# Fitting an antibody to a surface of helix and strand

A patch of protein where helix meets strand poses a mixed chemical problem. Greasy side chains need covering, while polar side chains and exposed backbone need hydrogen-bond partners to replace the water they lose. Here the patch belongs to a periplasmic protein from Neisseriaceae, and the binder is an antibody Fv.

Target sequence: MNTSKFLALTAVAAGLAFSVNAHAAKEIKISSNATSYSDSDVQKLASTALNMGVKEPVSLARSGDSVTVSGSSPTKCTFKVGDGAAPQIQGVSCK

Starting Fv: VH: QVQLVQSGAEVKKPGSSVKVSCKASGGTFTDYYIHWVRQAPGQGLEWIGRIDPGNGGTNYNQKFKGRATITADKSTSTAYMELSSLRSEDTAVYYCARTEKEFFSTLKYWGQGTLVTVSS VL: QIQLTQSPSSLSASVGDRVTITCSASSSVSLLYWYQQKPGKAPKAWIYYGINLGSGVPSRFSGSGSGTDYTLTISSLQPEDFATYYCQQQDSDPLTFGGGTKVEIK

Backbone model:
Amino acid sequence: MNTSKFLALTAVAAGLAFSVNAHAAKEIKISSNATSYSDSDVQKLASTALNMGVKEPVSLARSGDSVTVSGSSPTKCTFKVGDGAAPQIQGVSCK
Amino acid sequence: QVQLVQSGAEVKKPGSSVKVSCKASGGTFTDYYIHWVRQAPGQGLEWIGRIDPGNGGTNYNQKFKGRATITADKSTSTAYMELSSLRSEDTAVYYCARTEKEFFSTLKYWGQGTLVTVSS
Amino acid sequence: QIQLTQSPSSLSASVGDRVTITCSASSSVSLLYWYQQKPGKAPKAWIYYGINLGSGVPSRFSGSGSGTDYTLTISSLQPEDFATYYCQQQDSDPLTFGGGTKVEIK
Repeated sequence: MNTSKFLALTAVAAGLAFSVNAHAAKEIKISSNATSYSDSDVQKLASTALNMGVKEPVSLARSGDSVTVSGSSPTKCTFKVGDGAAPQIQGVSCK
Repeated sequence: QVQLVQSGAEVKKPGSSVKVSCKASGGTFTDYYIHWVRQAPGQGLEWIGRIDPGNGGTNYNQKFKGRATITADKSTSTAYMELSSLRSEDTAVYYCARTEKEFFSTLKYWGQGTLVTVSS
Repeated sequence: QIQLTQSPSSLSASVGDRVTITCSASSSVSLLYWYQQKPGKAPKAWIYYGINLGSGVPSRFSGSGSGTDYTLTISSLQPEDFATYYCQQQDSDPLTFGGGTKVEIK
């Protein structure tokens, strides 16, 4: 069962009970979450970092209004975040 | 609390120049790039260039290099864009906007826009 | 220079409709933003880095994509969503915008 990447269709087919699908957005593997955010709330932050060259598994750490995101590649990203309970990204710098 | 206030509308003849101002308040003026973006009537957005007010360094869209001059005055927290050799196709609303210098950020704060009309 | 091509250039839709707008880049970008603009007003930053909603942006908006292909979706169009939407890249100077997608009332 794999797959796939267009969403929707799904065959709903008929309702077979067979189902499923999805696709699924694949969850990013988080090796460490040293932020106040839940693991589910950091998924967009991690996804943004992966798009910029960070590779799984992802490690996150917060200091003040900055979250540093790193992984198995040399790339590290620093996100500026707002004060809310979920991360609101206001800027990024990757090196 | 961040605000960018631009100078008023201008009517200019072809071949002349216009200088639009953008006064910034809120935050530290030299911590941000100031960008200039224009929009011709009914058209999309076009980036002209940006300035680092801390050191005066500029980057221009090559389309405007030679005609656009972007400057900043730290003592008044004001950026300027001067466009020379005006043509009718330079008729547009001119916006200033800002981004962070150390982080890639969106153009979050925009001035209200300045209409420049170039007519014979 | 990185060119951004938006599709469609305009669309007419009814309140409650699902609306999808695309932005295609001539080379891969990661600093891709969406702006909402209403007539007579400056653009407002709407979606950051392809997928991250700006503060105060309603959850009916979403962004998706990476690389060269990005999408803005409104799951159930509301009256205040009638506007022009622009994508913009900051990966390479000159900064460039898509041509815009005007969303109009049917």

Every structure and binding effect described here is computed, and none is measured. The prefixes H: and L: mark the antibody's heavy and light chains, and unprefixed residues belong to the target. Numbering runs sequentially along each chain. Each mutant is compared with the baseline, the best design so far.

## CDR-H3 and the light-chain loops

What does H:K101V/H:F104Y do? In CDR-H3, H:K101 has no steady partner on the target, while H:F104 rests against strand residue V92 and shares a backbone-to-backbone hydrogen bond with it.

Prediction: The modelled interaction gets much weaker, and no reliable pose emerges. The added hydroxyl may fit poorly, or the lysine may support the loop, but the swaps cannot be separated.

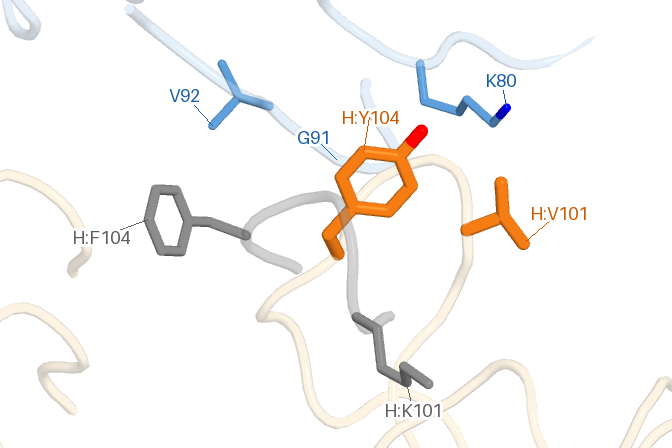
H:K101V/H:F104Y overlaid on the baseline pose near K80, G91 and V92, with old side chains gray, new ones orange and target residues blue. Each close-up shows one of several predicted models, with close polar atoms joined by dashes; the description keeps to bonds found in a majority of the models.

How does L:Y49L/L:N52D fare in CDR-L2? L:Y49 bridges helix and strand, touching T48, M52, I89, G91 and V92 and hydrogen-bonding to the V92 backbone. L:N52 hydrogen-bonds to T48 and leans on I89.

Prediction: The modelled interaction weakens, leaving the pose uncertain. Leucine lacks tyrosine's reach and hydroxyl, and aspartate adds a charge, so either could be responsible.

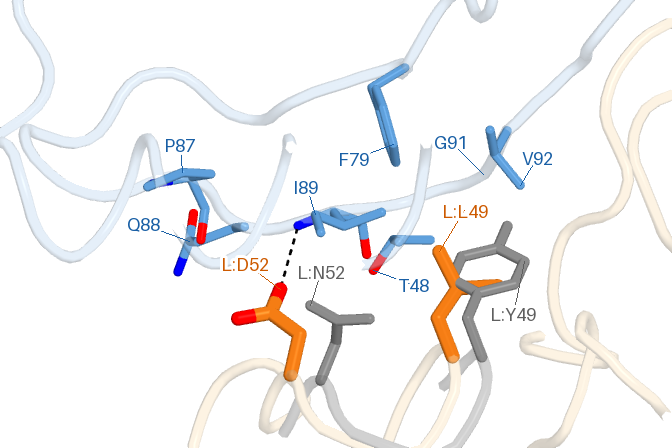
L:Y49L/L:N52D with target residues including T48, I89, G91 and V92.

What about H:F103T/L:S30L? The H:F103 ring lies across K80, G91, V92 and S93, whereas L:S30 in CDR-L1 only grazes helix residues N51 and M52.

Prediction: Modelled strength is about unchanged, and the baseline stays. The antibody sits differently, with the threonine just brushing M52 and V92 and the leucine meeting K44, L45 and I89. New hydrophobic contact may offset the lost ring.

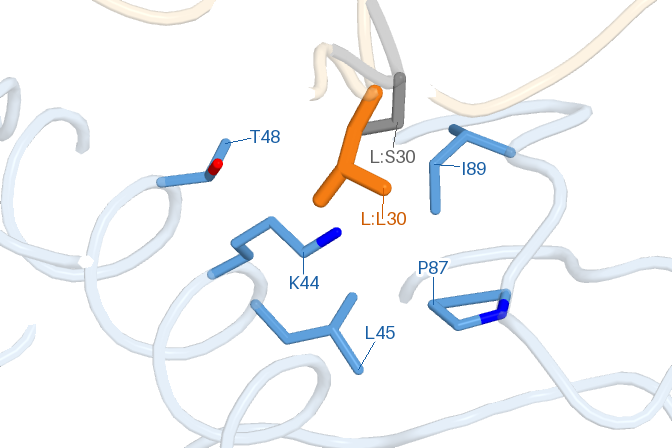
L:S30L near K44, L45 and I89, with the old binder overlaid on the new pose.

What happens with L:S30I/L:Y49Q? It replaces both the serine at the fringe of N51 and M52 and the tyrosine spanning helix and strand.

Prediction: A weaker modelled interaction results, without a dependable pose. Glutamine can hydrogen-bond but offers no broad aromatic face, a plausible cost, though the isoleucine may contribute.

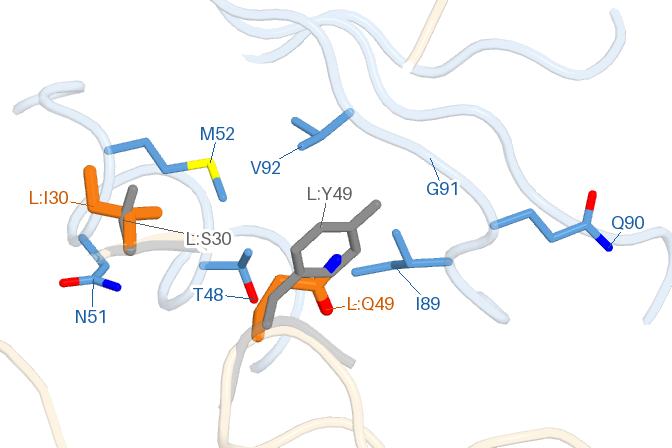
L:S30I/L:Y49Q overlaid on the baseline pose near T48, N51, M52 and V92.

And L:S30R/L:Y49N, which puts a long cation where serine skims the helix and a short amide where tyrosine reaches V92?

Prediction: The modelled interaction becomes far weaker, and the antibody's placement is unclear. Every mutant lacking L:Y49 loses ground, which suggests the ring matters, although none changes it alone.

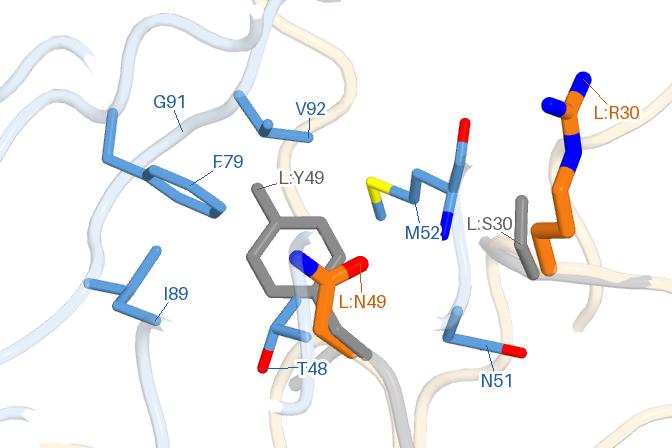
L:S30R/L:Y49N overlaid on the baseline pose near N51, M52, I89 and V92.

What does L:N52D do by itself? The asparagine that bonds to T48 and touches I89 becomes an acid of nearly the same shape.

Prediction: The modelled interaction weakens sharply, with no trustworthy pose. Aspartate's side chain cannot donate a hydrogen bond, and burying its charge beside I89 is probably costly. The contacts do not explain why the loss is milder alongside L:Y49L.

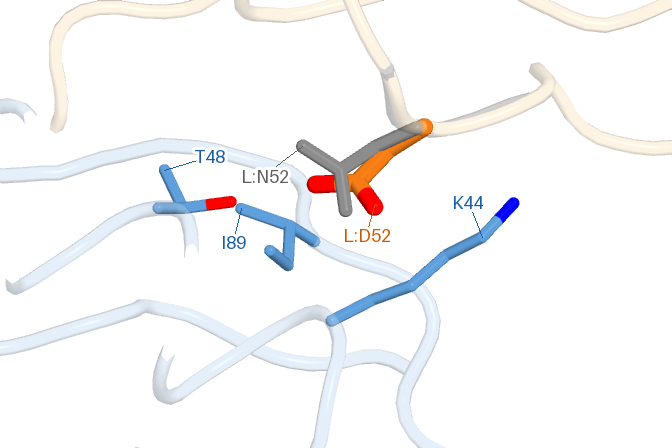
L:N52D overlaid on the baseline pose beside K44, T48 and I89.

## CDR-L1 beside the helix

How does L:S30Y play out, placing an aromatic ring where serine only just reaches N51 and M52?

Prediction: The modelled interaction gets weaker. No firm pose reveals new contacts, but tyrosine may be too bulky for this edge of the interface.

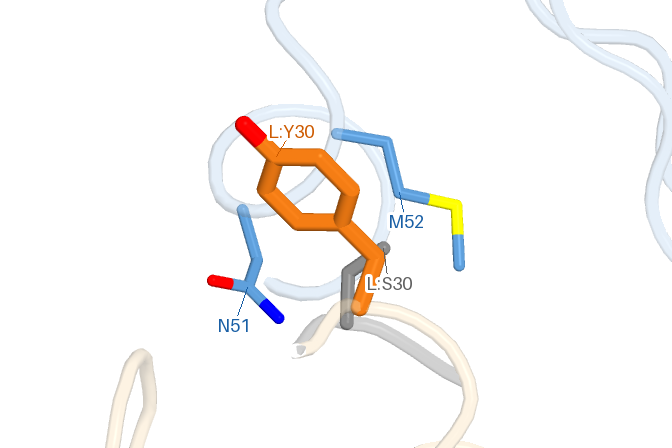
L:S30Y overlaid on the baseline pose beside N51 and M52.

What follows from L:S30P/L:L31F? Both original residues make only glancing contact, L:S30 with N51 and M52, and L:L31 with M52 and V92.

Prediction: This mutant has a much weaker modelled interaction and an unresolved pose. Proline could distort the loop, phenylalanine could crowd the helix, or both.

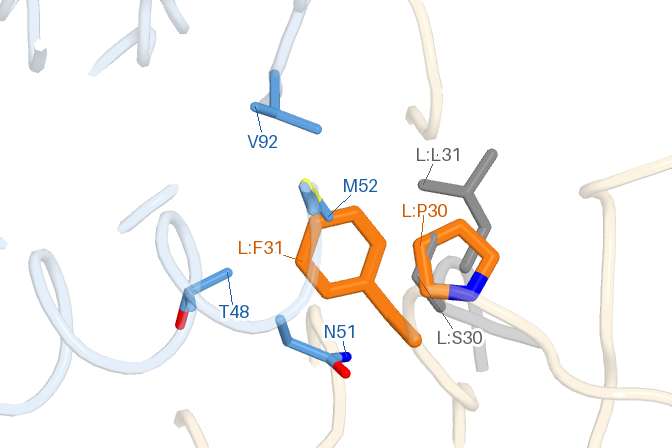
L:S30P/L:L31F overlaid on the baseline pose near T48, N51, M52 and V92.

## The strand edge and surrounding loops

What does H:F104V change? The phenylalanine meets V92 in two ways, through side-chain contact and a hydrogen bond between backbones.

Prediction: The modelled interaction gets much stronger, and this mutant becomes the baseline. Valine keeps the backbone bond but gives up the side-chain contact, and the pose shifts. H:S105 now hydrogen-bonds to the backbone of target Q90. In the framework, L:S66 settles against N51 and the L:G67 backbone hydrogen-bonds to it.

A compact, beta-branched residue suits strand-like geometry and may let the antibody seat more fully. That reading also fits the earlier loss in the mutant carrying a bulky tyrosine here.

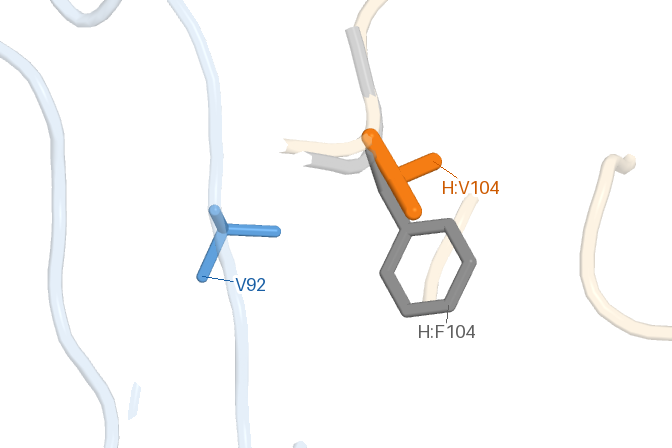
H:F104V beside V92.

With that valine carried forward, what about L:I51N/L:L95W? L:I51 in CDR-L2 lies against helix residue K44, while L:L95 in CDR-L3 has no lasting target contact.

Prediction: The modelled interaction is far weaker, and no pose is convincing. Asparagine may be a poor partner for the hydrocarbon stem of K44, while tryptophan could disturb the antibody's own packing.

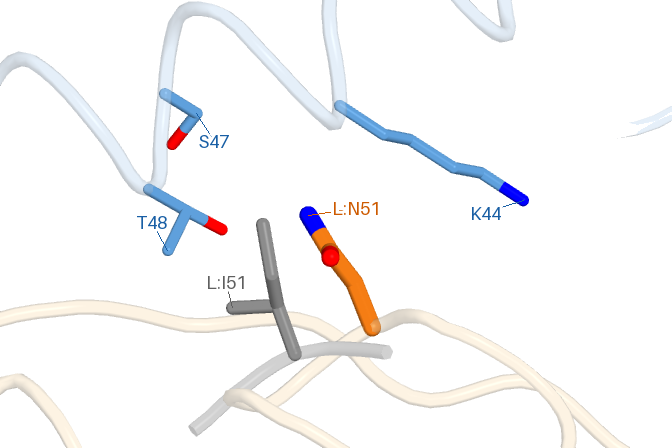
L:I51N near K44, S47 and T48.

What comes of H:T106A/L:Q90S? These residues sit in CDR-H3 and CDR-L3, and neither touches the target consistently.

Prediction: The modelled interaction strengthens, so both swaps join H:F104V in the baseline. Neither new residue makes steady contact either, leaving the gain unexplained by contacts. Smaller side chains might help the loops settle, but neither swap can take individual credit.

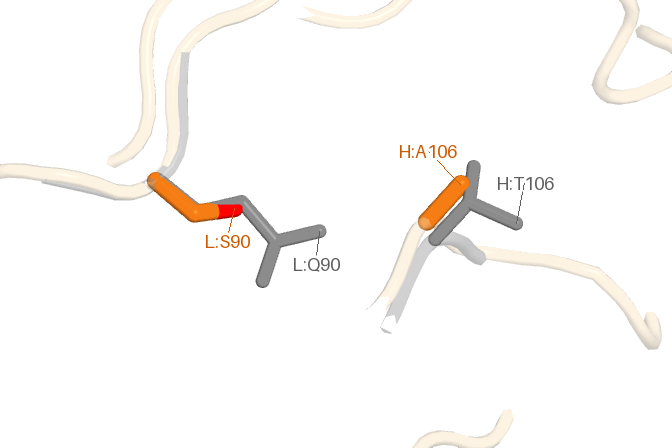
H:T106A/L:Q90S with the old binder overlaid on the new pose and no target residue near enough to draw.

## CDR-L2 and the CDR-H3 tip

How does L:I51S/L:L53Q compare? L:I51 presses against K44, and L:L53 makes faint contact with Q88 in a target loop.

Prediction: The modelled interaction weakens greatly. The pose shifts, L:S51 forms a backbone hydrogen bond to K44, and the glutamine still only skims Q88. The new bond apparently fails to repay the loss of these hydrophobic side chains.

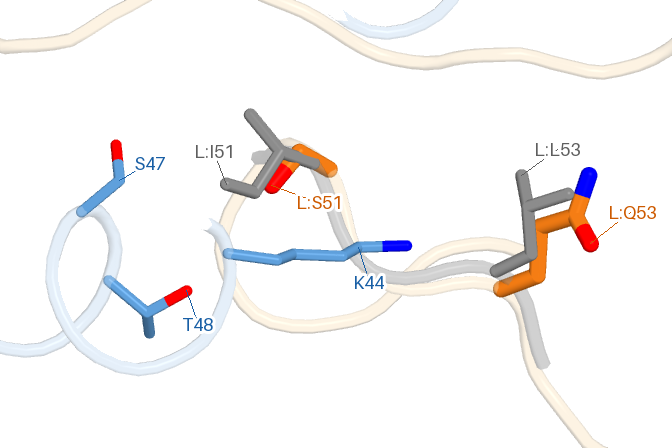
L:I51S/L:L53Q with K44, S47 and T48.

Where does H:F103V/L:S55Y land? In this baseline, H:F103 covers T78, K80, G91, V92 and S93, and L:S55 makes a backbone hydrogen bond to Q88.

Prediction: The modelled interaction holds roughly level, and neither swap is kept. Valine reaches only G91 and V92, while tyrosine lies against Q88 in place of the hydrogen bond. The changes may cancel, or each may matter little.

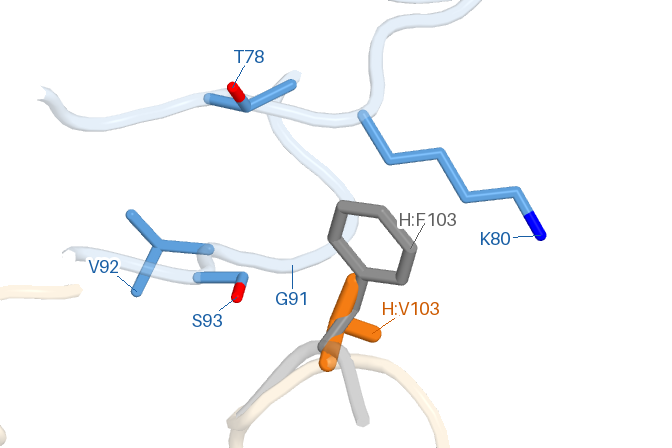
H:F103V beside T78, K80, G91, V92 and S93.

What does L:I51S do alone, exchanging the isoleucine against K44 for a small polar residue?

Prediction: The modelled interaction gets weaker. Serine makes only light contact with K44 and T48, consistent with lost hydrophobic packing. The drop is smaller than for L:I51S/L:L53Q, suggesting that L:L53Q adds a cost in that pair.

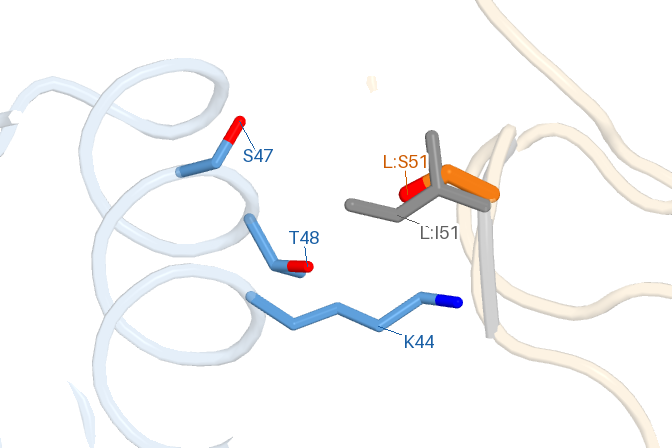
L:I51S near K44, S47 and T48.

And L:I51N alone, which replaces the same K44 contact with an amide closer to isoleucine in size?

Prediction: A much weaker modelled interaction follows. The pose shifts and a backbone hydrogen bond to K44 appears. Taken with serine, this suggests the position needs nonpolar surface more than mere size. The swap could also account for the L:I51N/L:L95W loss, leaving the tryptophan's effect unknown.

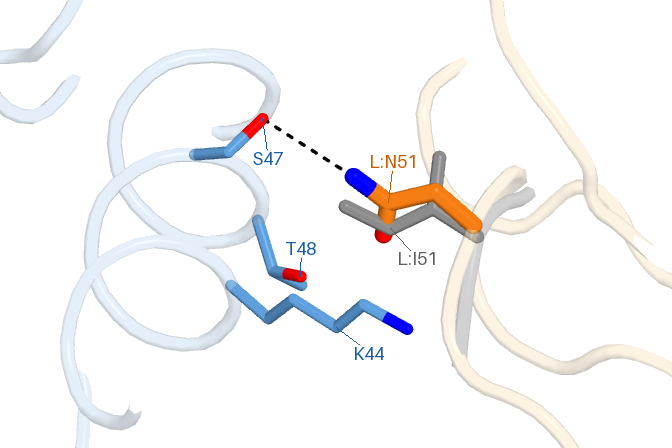
L:I51N beside K44, S47 and T48.

## The whole interface

The best design carries H:F104V/H:T106A/L:Q90S. Its modelled interaction is far stronger than the starting Fv's, and its interface is predicted with confidence.

Final Fv: VH: QVQLVQSGAEVKKPGSSVKVSCKASGGTFTDYYIHWVRQAPGQGLEWIGRIDPGNGGTNYNQKFKGRATITADKSTSTAYMELSSLRSEDTAVYYCARTEKEFVSALKYWGQGTLVTVSS VL: QIQLTQSPSSLSASVGDRVTITCSASSSVSLLYWYQQKPGKAPKAWIYYGINLGSGVPSRFSGSGSGTDYTLTISSLQPEDFATYYCQQSDSDPLTFGGGTKVEIK

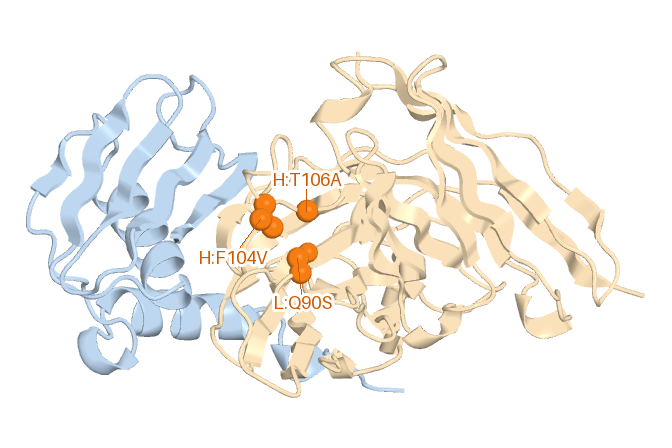
The final complex, with the target pale blue, the binder pale orange and side chains that differ from the start as orange spheres.

Along the strand, the predictions favor backbone recognition: a compact valine at H:104 pairs with V92, and H:S105 bonds to the backbone of target Q90. H:F103 covers the neighboring surface, though smaller residues there break even when combined with light-chain swaps.

Toward the helix, they favor an aromatic hydrogen-bonder at L:Y49, a hydrophobic side chain at L:I51 against K44, and a neutral amide at L:N52 for T48. A small L:S30 fits against N51 and M52, framework residues L:S66, L:G67 and L:Y70 gather around N51, and the L:S55 backbone bonds to Q88. Away from direct contact, the smaller H:A106 and L:S90 are favored as a pair.

The predictions argue against an acid at L:52, polar replacements at L:51, tyrosine at L:30 and a bulky ring at H:104. Less directly, they also argue against giving up the tyrosine at L:49.